Biochemist: The target is a bacterial DUF3024 domain-containing protein.

Target sequence: MNQKKATVKRIPPAVRQQADEIVERFNQDVLSARGNARYVARFKGPYLFLDRQDWDNRKPSPICRLEWTGDMIAWEFAIYKYSKNSYDPDEWMFPGYDHFDGTIEGAMNAGLEAYEP

Starting minibinder: MNYEYLSRAEYARVGREVRRIVRGYLRDPEFLAWQKKALRQVLRYIDEGSPMADIMGLLEFLQRSIAAN

Here is the predicted structure of the unmutated complex.
Amino acid sequence: MNQKKATVKRIPPAVRQQADEIVERFNQDVLSARGNARYVARFKGPYLFLDRQDWDNRKPSPICRLEWTGDMIAWEFAIYKYSKNSYDPDEWMFPGYDHFDGTIEGAMNAGLEAYEP
Amino acid sequence: MNYEYLSRAEYARVGREVRRIVRGYLRDPEFLAWQKKALRQVLRYIDEGSPMADIMGLLEFLQRSIAAN
């Protein structure tokens, strides 16, 4: 029996590899043509943090966080709020929220509008 | 209807209708967990008196998002 565990939600290694491939493809296919920005994935427990390094060579800045739910098309989402120095899963009134579709790609598109390079 | 400039009474009436719609969606198993969390936040935005135009934009987005599920 393989039951989705509401209490244990670590991102599986295979999912981490798939997320890395998605982020790299987005960087190559979307961001390289538009300018000098690059998403960087970080994994911690159930979370995938999407940071972004923009052209000015600053260190990556936080953009958004995804939480693994067991399904690649049903990630939970939280935008980073610089005014609070934290991720806010209850904030939906930011530019680009309507790009989010449960996927990593949707989150990266939302982050591009919310925090333009 | 122009949601940007509602009277207090109009806001209350539209808010009641939106709450009814959202509560129906929260019982609908086709909505995903992240969508239901956002739907619950719509209710909080009404409670807080957020601009109804912004609330309707979010509601319309959530309605569209289920068509793709």

Structural biologist: These structures and binding effects are model predictions, so experiments might show something different.

Biochemist: With the starting binder as the template, what does alanine 38 to glycine do?

Structural biologist: Ala38, in the binder's second helix, rests against the target's Trp92. The mutant is predicted to bind more weakly. Glycine hardly reaches that ring, although binder Leu62 now meets it. Losing the methyl group probably loosens the packing and may destabilize the helix.

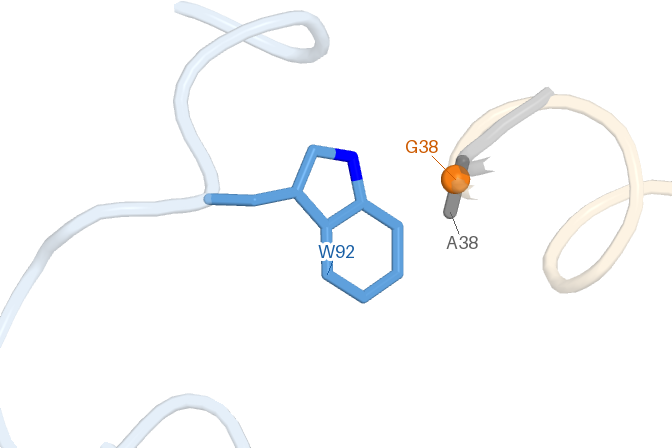
Alanine 38 to glycine beside target Trp92, with the old side chain gray, the new one orange and target residues blue. Only one of the repeated predictions is pictured each time, with dashes for its possible hydrogen bonds; the text counts only contacts that most of the models share.

Biochemist: What about phenylalanine 31 to valine?

Structural biologist: Phe31 lies in a binder loop and has no lasting contact with the target. This mutant outperforms in silico and becomes the template. Valine has no lasting contact either, so the interface doesn't explain the gain.

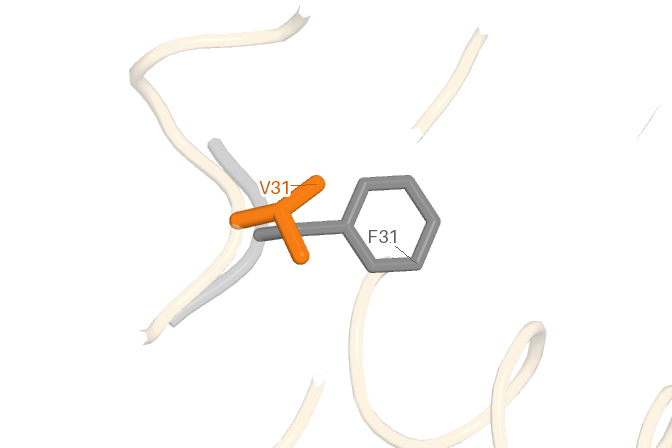
Phenylalanine 31 to valine, with no target residue near enough to draw.

Biochemist: And leucine 58 to methionine?

Structural biologist: From the binder's third helix, Leu58 lies against target Trp92, Met93 and Tyr97, with a backbone hydrogen bond to Tyr97. Predicted binding is worse. Methionine keeps those contacts, but the binder's neighboring Gly57 loses its backbone hydrogen bond to Tyr97. The longer, more flexible side chain may shift how the helix sits.

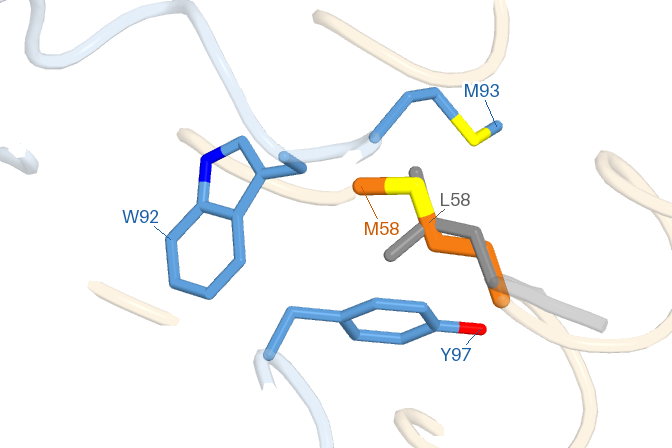
Leucine 58 to methionine among target Trp92, Met93 and Tyr97.

Biochemist: How does tryptophan 34 to threonine fare alongside glycine 57 to valine?

Structural biologist: Trp34, in the binder's second helix, spans target Ala74, Glu76, Trp92, Phe100 and Asp101, while Gly57 bonds to target Tyr97. The pair is predicted to bind far more weakly, and no reliable bound arrangement emerges. Removing a broad ring or crowding the glycine site could each be responsible.

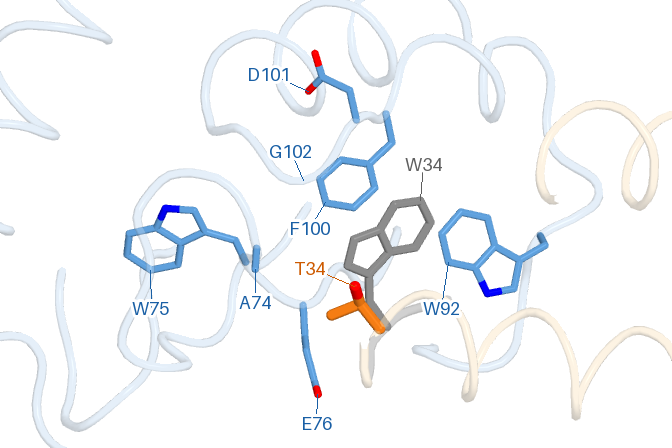
Tryptophan 34 to threonine, overlaid on the earlier pose, near target residues including Glu76, Trp92 and Phe100.

Biochemist: What happens with alanine 38 to isoleucine plus tyrosine 45 to threonine?

Structural biologist: Ala38 touches target Trp92. Tyr45, further along the same helix, leans on target Met93 and hydrogen-bonds to the backbone of Trp92 and Met93. The mutant underperforms in silico. Both new residues keep the packing partners, but those hydrogen bonds vanish. Nearby contacts shuffle too: binder Leu58 leaves Trp92, and binder Gln41 gains a hydrogen bond to target Glu91. The lost backbone bonds are a plausible cause, though extra bulk at position 38 may contribute.

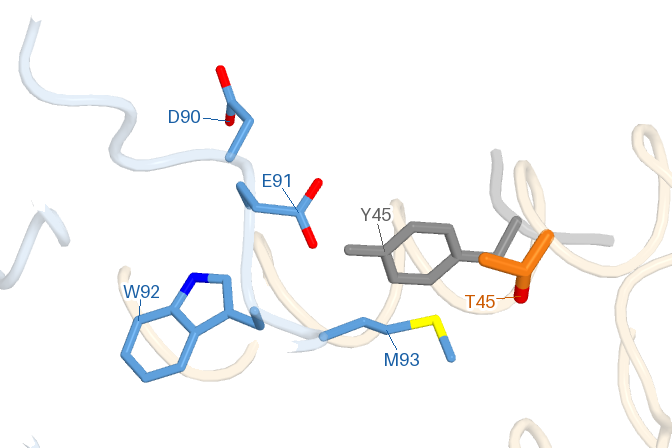
Tyrosine 45 to threonine beside target Asp90, Glu91, Trp92 and Met93.

Biochemist: And phenylalanine 61 to glutamate?

Structural biologist: Phe61, on the binder's third helix, sits against Tyr97 and Asp98 in a target helix. The mutant is predicted to bind much worse and cannot be placed with confidence. Glutamate likely sacrifices aromatic packing while bringing a negative charge close to Asp98.

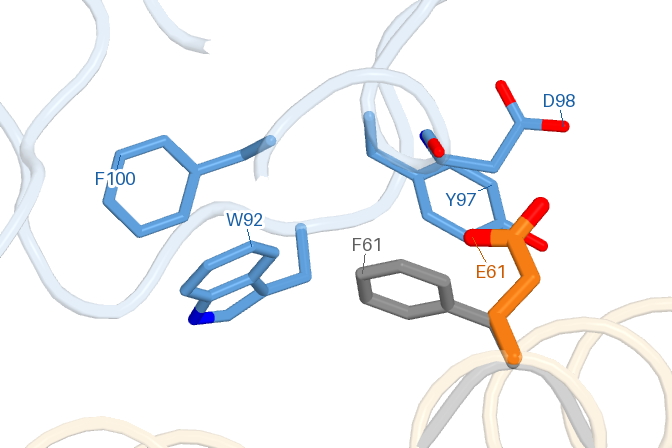
Phenylalanine 61 to glutamate, overlaid on the earlier pose, with target Trp92, Tyr97, Asp98 and Phe100.

Biochemist: What about phenylalanine 61 to arginine, together with lysine 37 to isoleucine?

Structural biologist: Phe61 covers target Tyr97 and Asp98, and Lys37, in the binder's second helix, forms a salt bridge with target Glu76. This combination underperforms by a wide margin in silico, leaving its position on the target uncertain. Perhaps neither charge can replace the ring at position 61, but the removal of the lysine confounds that reading.

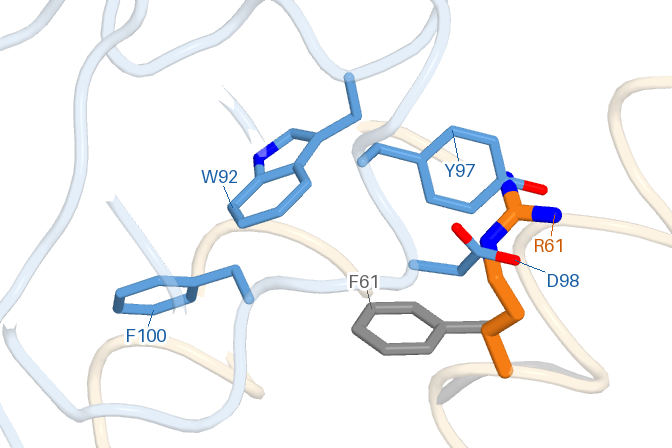
Phenylalanine 61 to arginine, overlaid on the earlier pose, with target Trp92, Tyr97, Asp98 and Phe100.

Biochemist: What does tryptophan 34 to isoleucine do?

Structural biologist: Trp34 covers the target patch that includes Glu76, Trp92 and Phe100. Modelled binding is weaker. The binder adopts a different pose, in which Ile34 meets target Asp20, Glu21 and Glu24 and makes a backbone hydrogen bond to Gln17. The move suggests that the large indole ring anchors the original pose in a way a smaller hydrophobic group cannot.

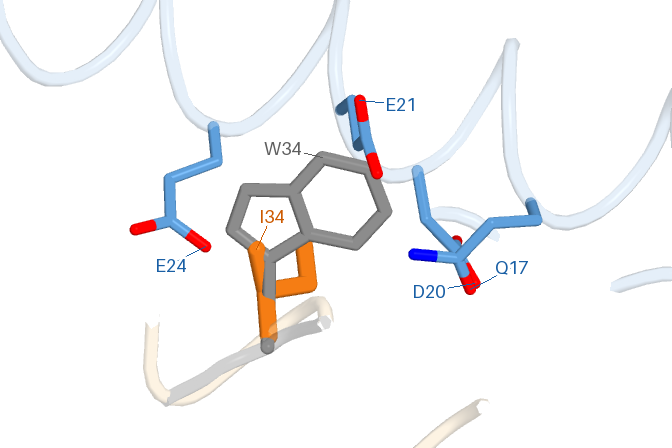
Tryptophan 34 to isoleucine, with the old binder overlaid on the new pose, near target Gln17, Asp20, Glu21 and Glu24.

Biochemist: How about alanine 33 to proline with lysine 37 to arginine?

Structural biologist: Both sit in the binder's second helix, where Ala33 grazes target Glu76 and Lys37 pairs with its charge. The mutant is predicted to bind more tightly, so both substitutions enter the template. Pro33 still only brushes Glu76, whereas Arg37 rests on target Pro89 and forms a salt bridge with Asp90 instead. Binder Trp34 also gains a backbone hydrogen bond to Glu76. Arginine's reach may suit this acidic loop, but its effect can't be separated from proline's.

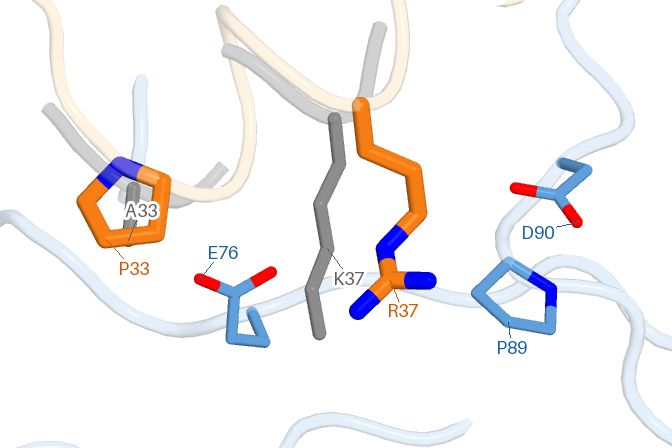
Lysine 37 to arginine and alanine 33 to proline, with target Glu76, Pro89 and Asp90.

Biochemist: And alanine 38 to tryptophan?

Structural biologist: Ala38 still sits against target Trp92. Predicted binding is far weaker, with no dependable placement of the binder. The space probably fits a methyl group well, so that glycine underfills it and tryptophan forces the surfaces apart.

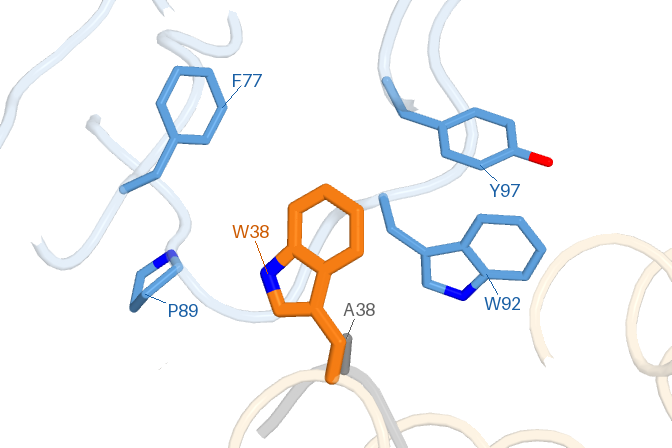
Alanine 38 to tryptophan among target Phe77, Pro89, Trp92 and Tyr97.

Biochemist: What comes of glutamine 41 to serine?

Structural biologist: Gln41, in the binder's second helix, lies against target Asp90. The serine mutant is predicted to bind better and takes over as the template. Ser41 hydrogen-bonds to the backbone of Asp90, as binder Arg44 now does, and binder Ile55 reaches target Met93. A shorter polar side chain may let the helix settle closer to this loop.

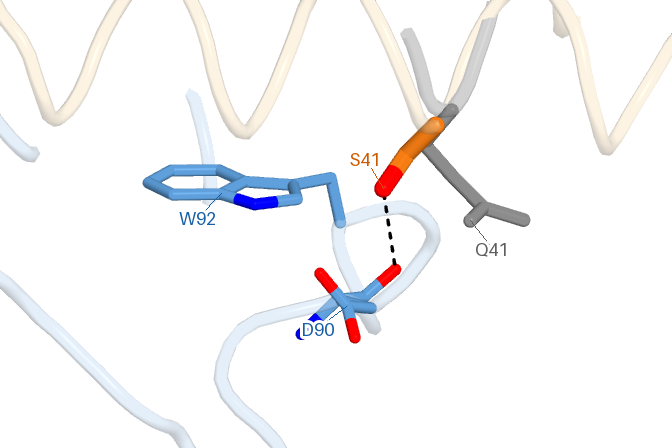
Glutamine 41 to serine beside target Asp90 and Trp92.

Biochemist: What about arginine 37 to phenylalanine?

Structural biologist: Arg37 touches target Pro89 and pairs with Asp90. In silico, the mutant underperforms heavily. The ring contacts target Glu76 and Pro89, but the salt bridge is gone, along with binder Ser41's hydrogen bond to Asp90. Packing alone apparently cannot replace a positive charge between these acidic residues.

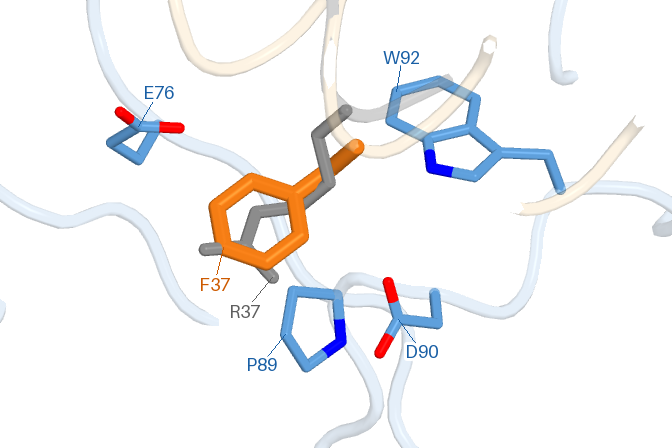
Arginine 37 to phenylalanine with target Glu76, Pro89, Asp90 and Trp92.

Biochemist: And tyrosine 45 to methionine?

Structural biologist: In this template, Tyr45 hydrogen-bonds to target Glu91 and to the backbone of Trp92 and Met93, while leaning on Met93. The mutant is predicted to bind worse. Methionine keeps the Met93 contact but none of those bonds. Binder Leu58 replaces Ile55 against Met93, and binder Leu32 reaches target Ala74, seemingly too little to offset the polar losses.

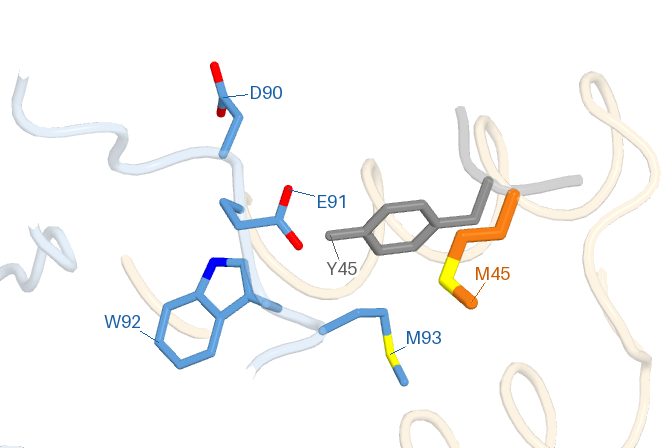
Tyrosine 45 to methionine beside target Asp90, Glu91, Trp92 and Met93.

Biochemist: How does tyrosine 45 to phenylalanine compare?

Structural biologist: This removes only the hydroxyl from the residue bonded to target Glu91, Trp92 and Met93. Computed binding is much weaker than the template's. The ring still meets Met93, but the hydrogen bonds disappear, and binder Leu58 again replaces Ile55 there. Binder Arg37 gains a salt bridge to target Glu76. Every replacement at position 45 loses the hydrogen bonds, which points to a hydroxyl held at tyrosine's reach. The contacts don't explain why phenylalanine fares worse than methionine.

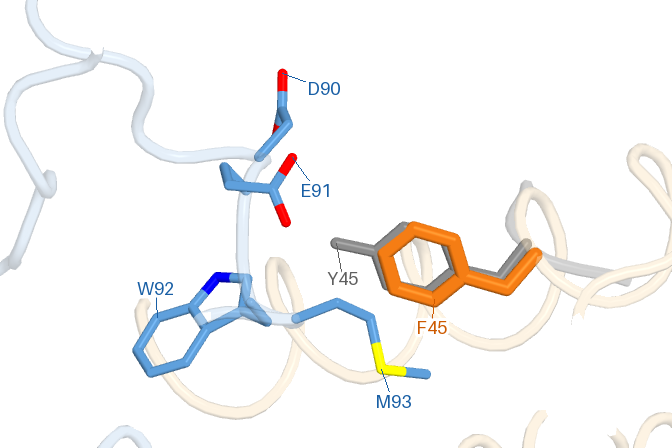
Tyrosine 45 to phenylalanine beside target Asp90, Glu91, Trp92 and Met93.

Biochemist: What happens with tryptophan 34 to histidine and phenylalanine 61 to leucine?

Structural biologist: Trp34 contacts target Glu76, Trp92 and Phe100 through Gly102, while Phe61 meets target Tyr97 and Asp98. The mutant is predicted to bind far worse, and no convincing complex emerges. Both replacements are smaller and probably cover too little surface, though neither can be blamed individually.

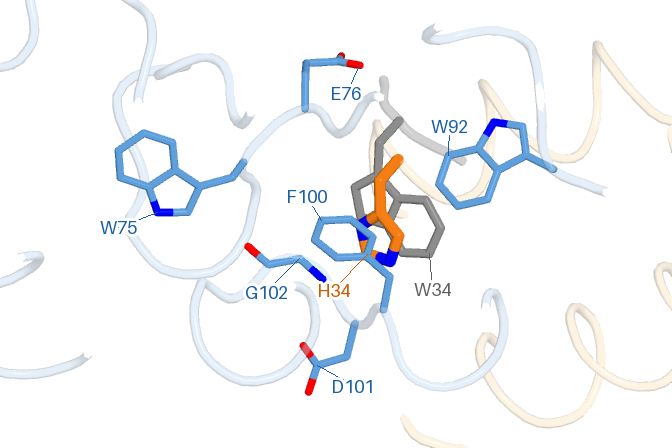
Tryptophan 34 to histidine near target residues including Glu76, Trp92 and Phe100.

Biochemist: And alanine 38 to leucine with leucine 58 to valine?

Structural biologist: Both original residues touch target Trp92, and Leu58 also engages Tyr97. The pair underperforms greatly in silico. Leu38 still meets Trp92, but Val58 keeps only its packing and backbone bond with Tyr97. Binder Tyr45 loses its bond to target Glu91, and binder Ile55 leaves Met93. Added bulk at 38, shorter reach at 58, or both may disturb the fit.

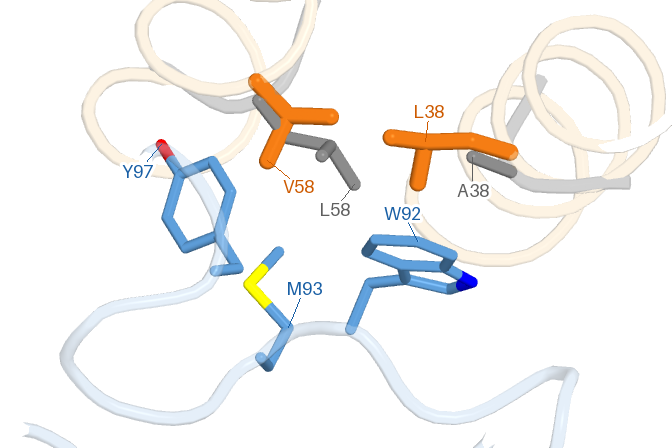
Leucine 58 to valine and alanine 38 to leucine, with target Trp92, Met93 and Tyr97.

Biochemist: Which design ranks highest overall?

Structural biologist: The template carrying phenylalanine 31 to valine, alanine 33 to proline, lysine 37 to arginine and glutamine 41 to serine. It is predicted to bind far more tightly than the starting binder, with a confidently modelled interface.

Its sequence: MNYEYLSRAEYARVGREVRRIVRGYLRDPEVLPWQKRALRSVLRYIDEGSPMADIMGLLEFLQRSIAAN

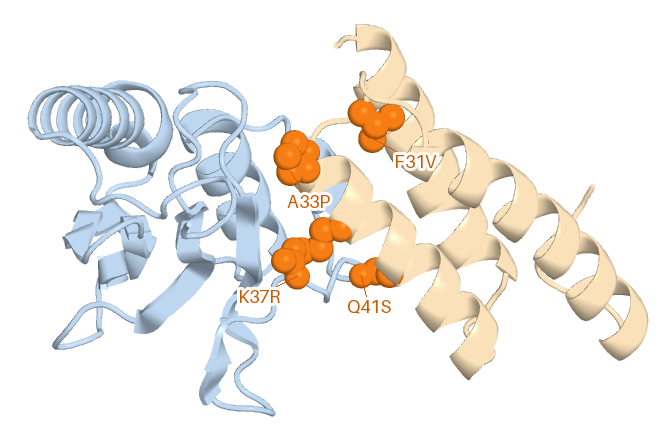
The whole final complex, with the target pale blue, the binder pale orange and side chains that differ from the start as orange spheres.

Biochemist: So what does this target want from a binder?

Structural biologist: The predictions favor three aromatic residues on the binder: Trp34 across the target patch around Trp92 and Phe100, Phe61 against Tyr97 and Asp98, and Tyr45 hydrogen-bonding to the loop from Glu91 to Met93. Around the target's Trp92, they prefer a small alanine at binder position 38 and leucine at 58. Facing the target's Asp90, they favor a positive side chain at 37 and a short hydrogen-bonding one at 41. Binder Val31 is also preferred, for reasons the contacts don't reveal, while Pro33 appears only alongside Arg37.

They argue against shrinking the ring at 34, putting a charge at 61, dropping the hydroxyl at 45, making 37 nonpolar, or moving 38 toward either glycine or a bulky side chain.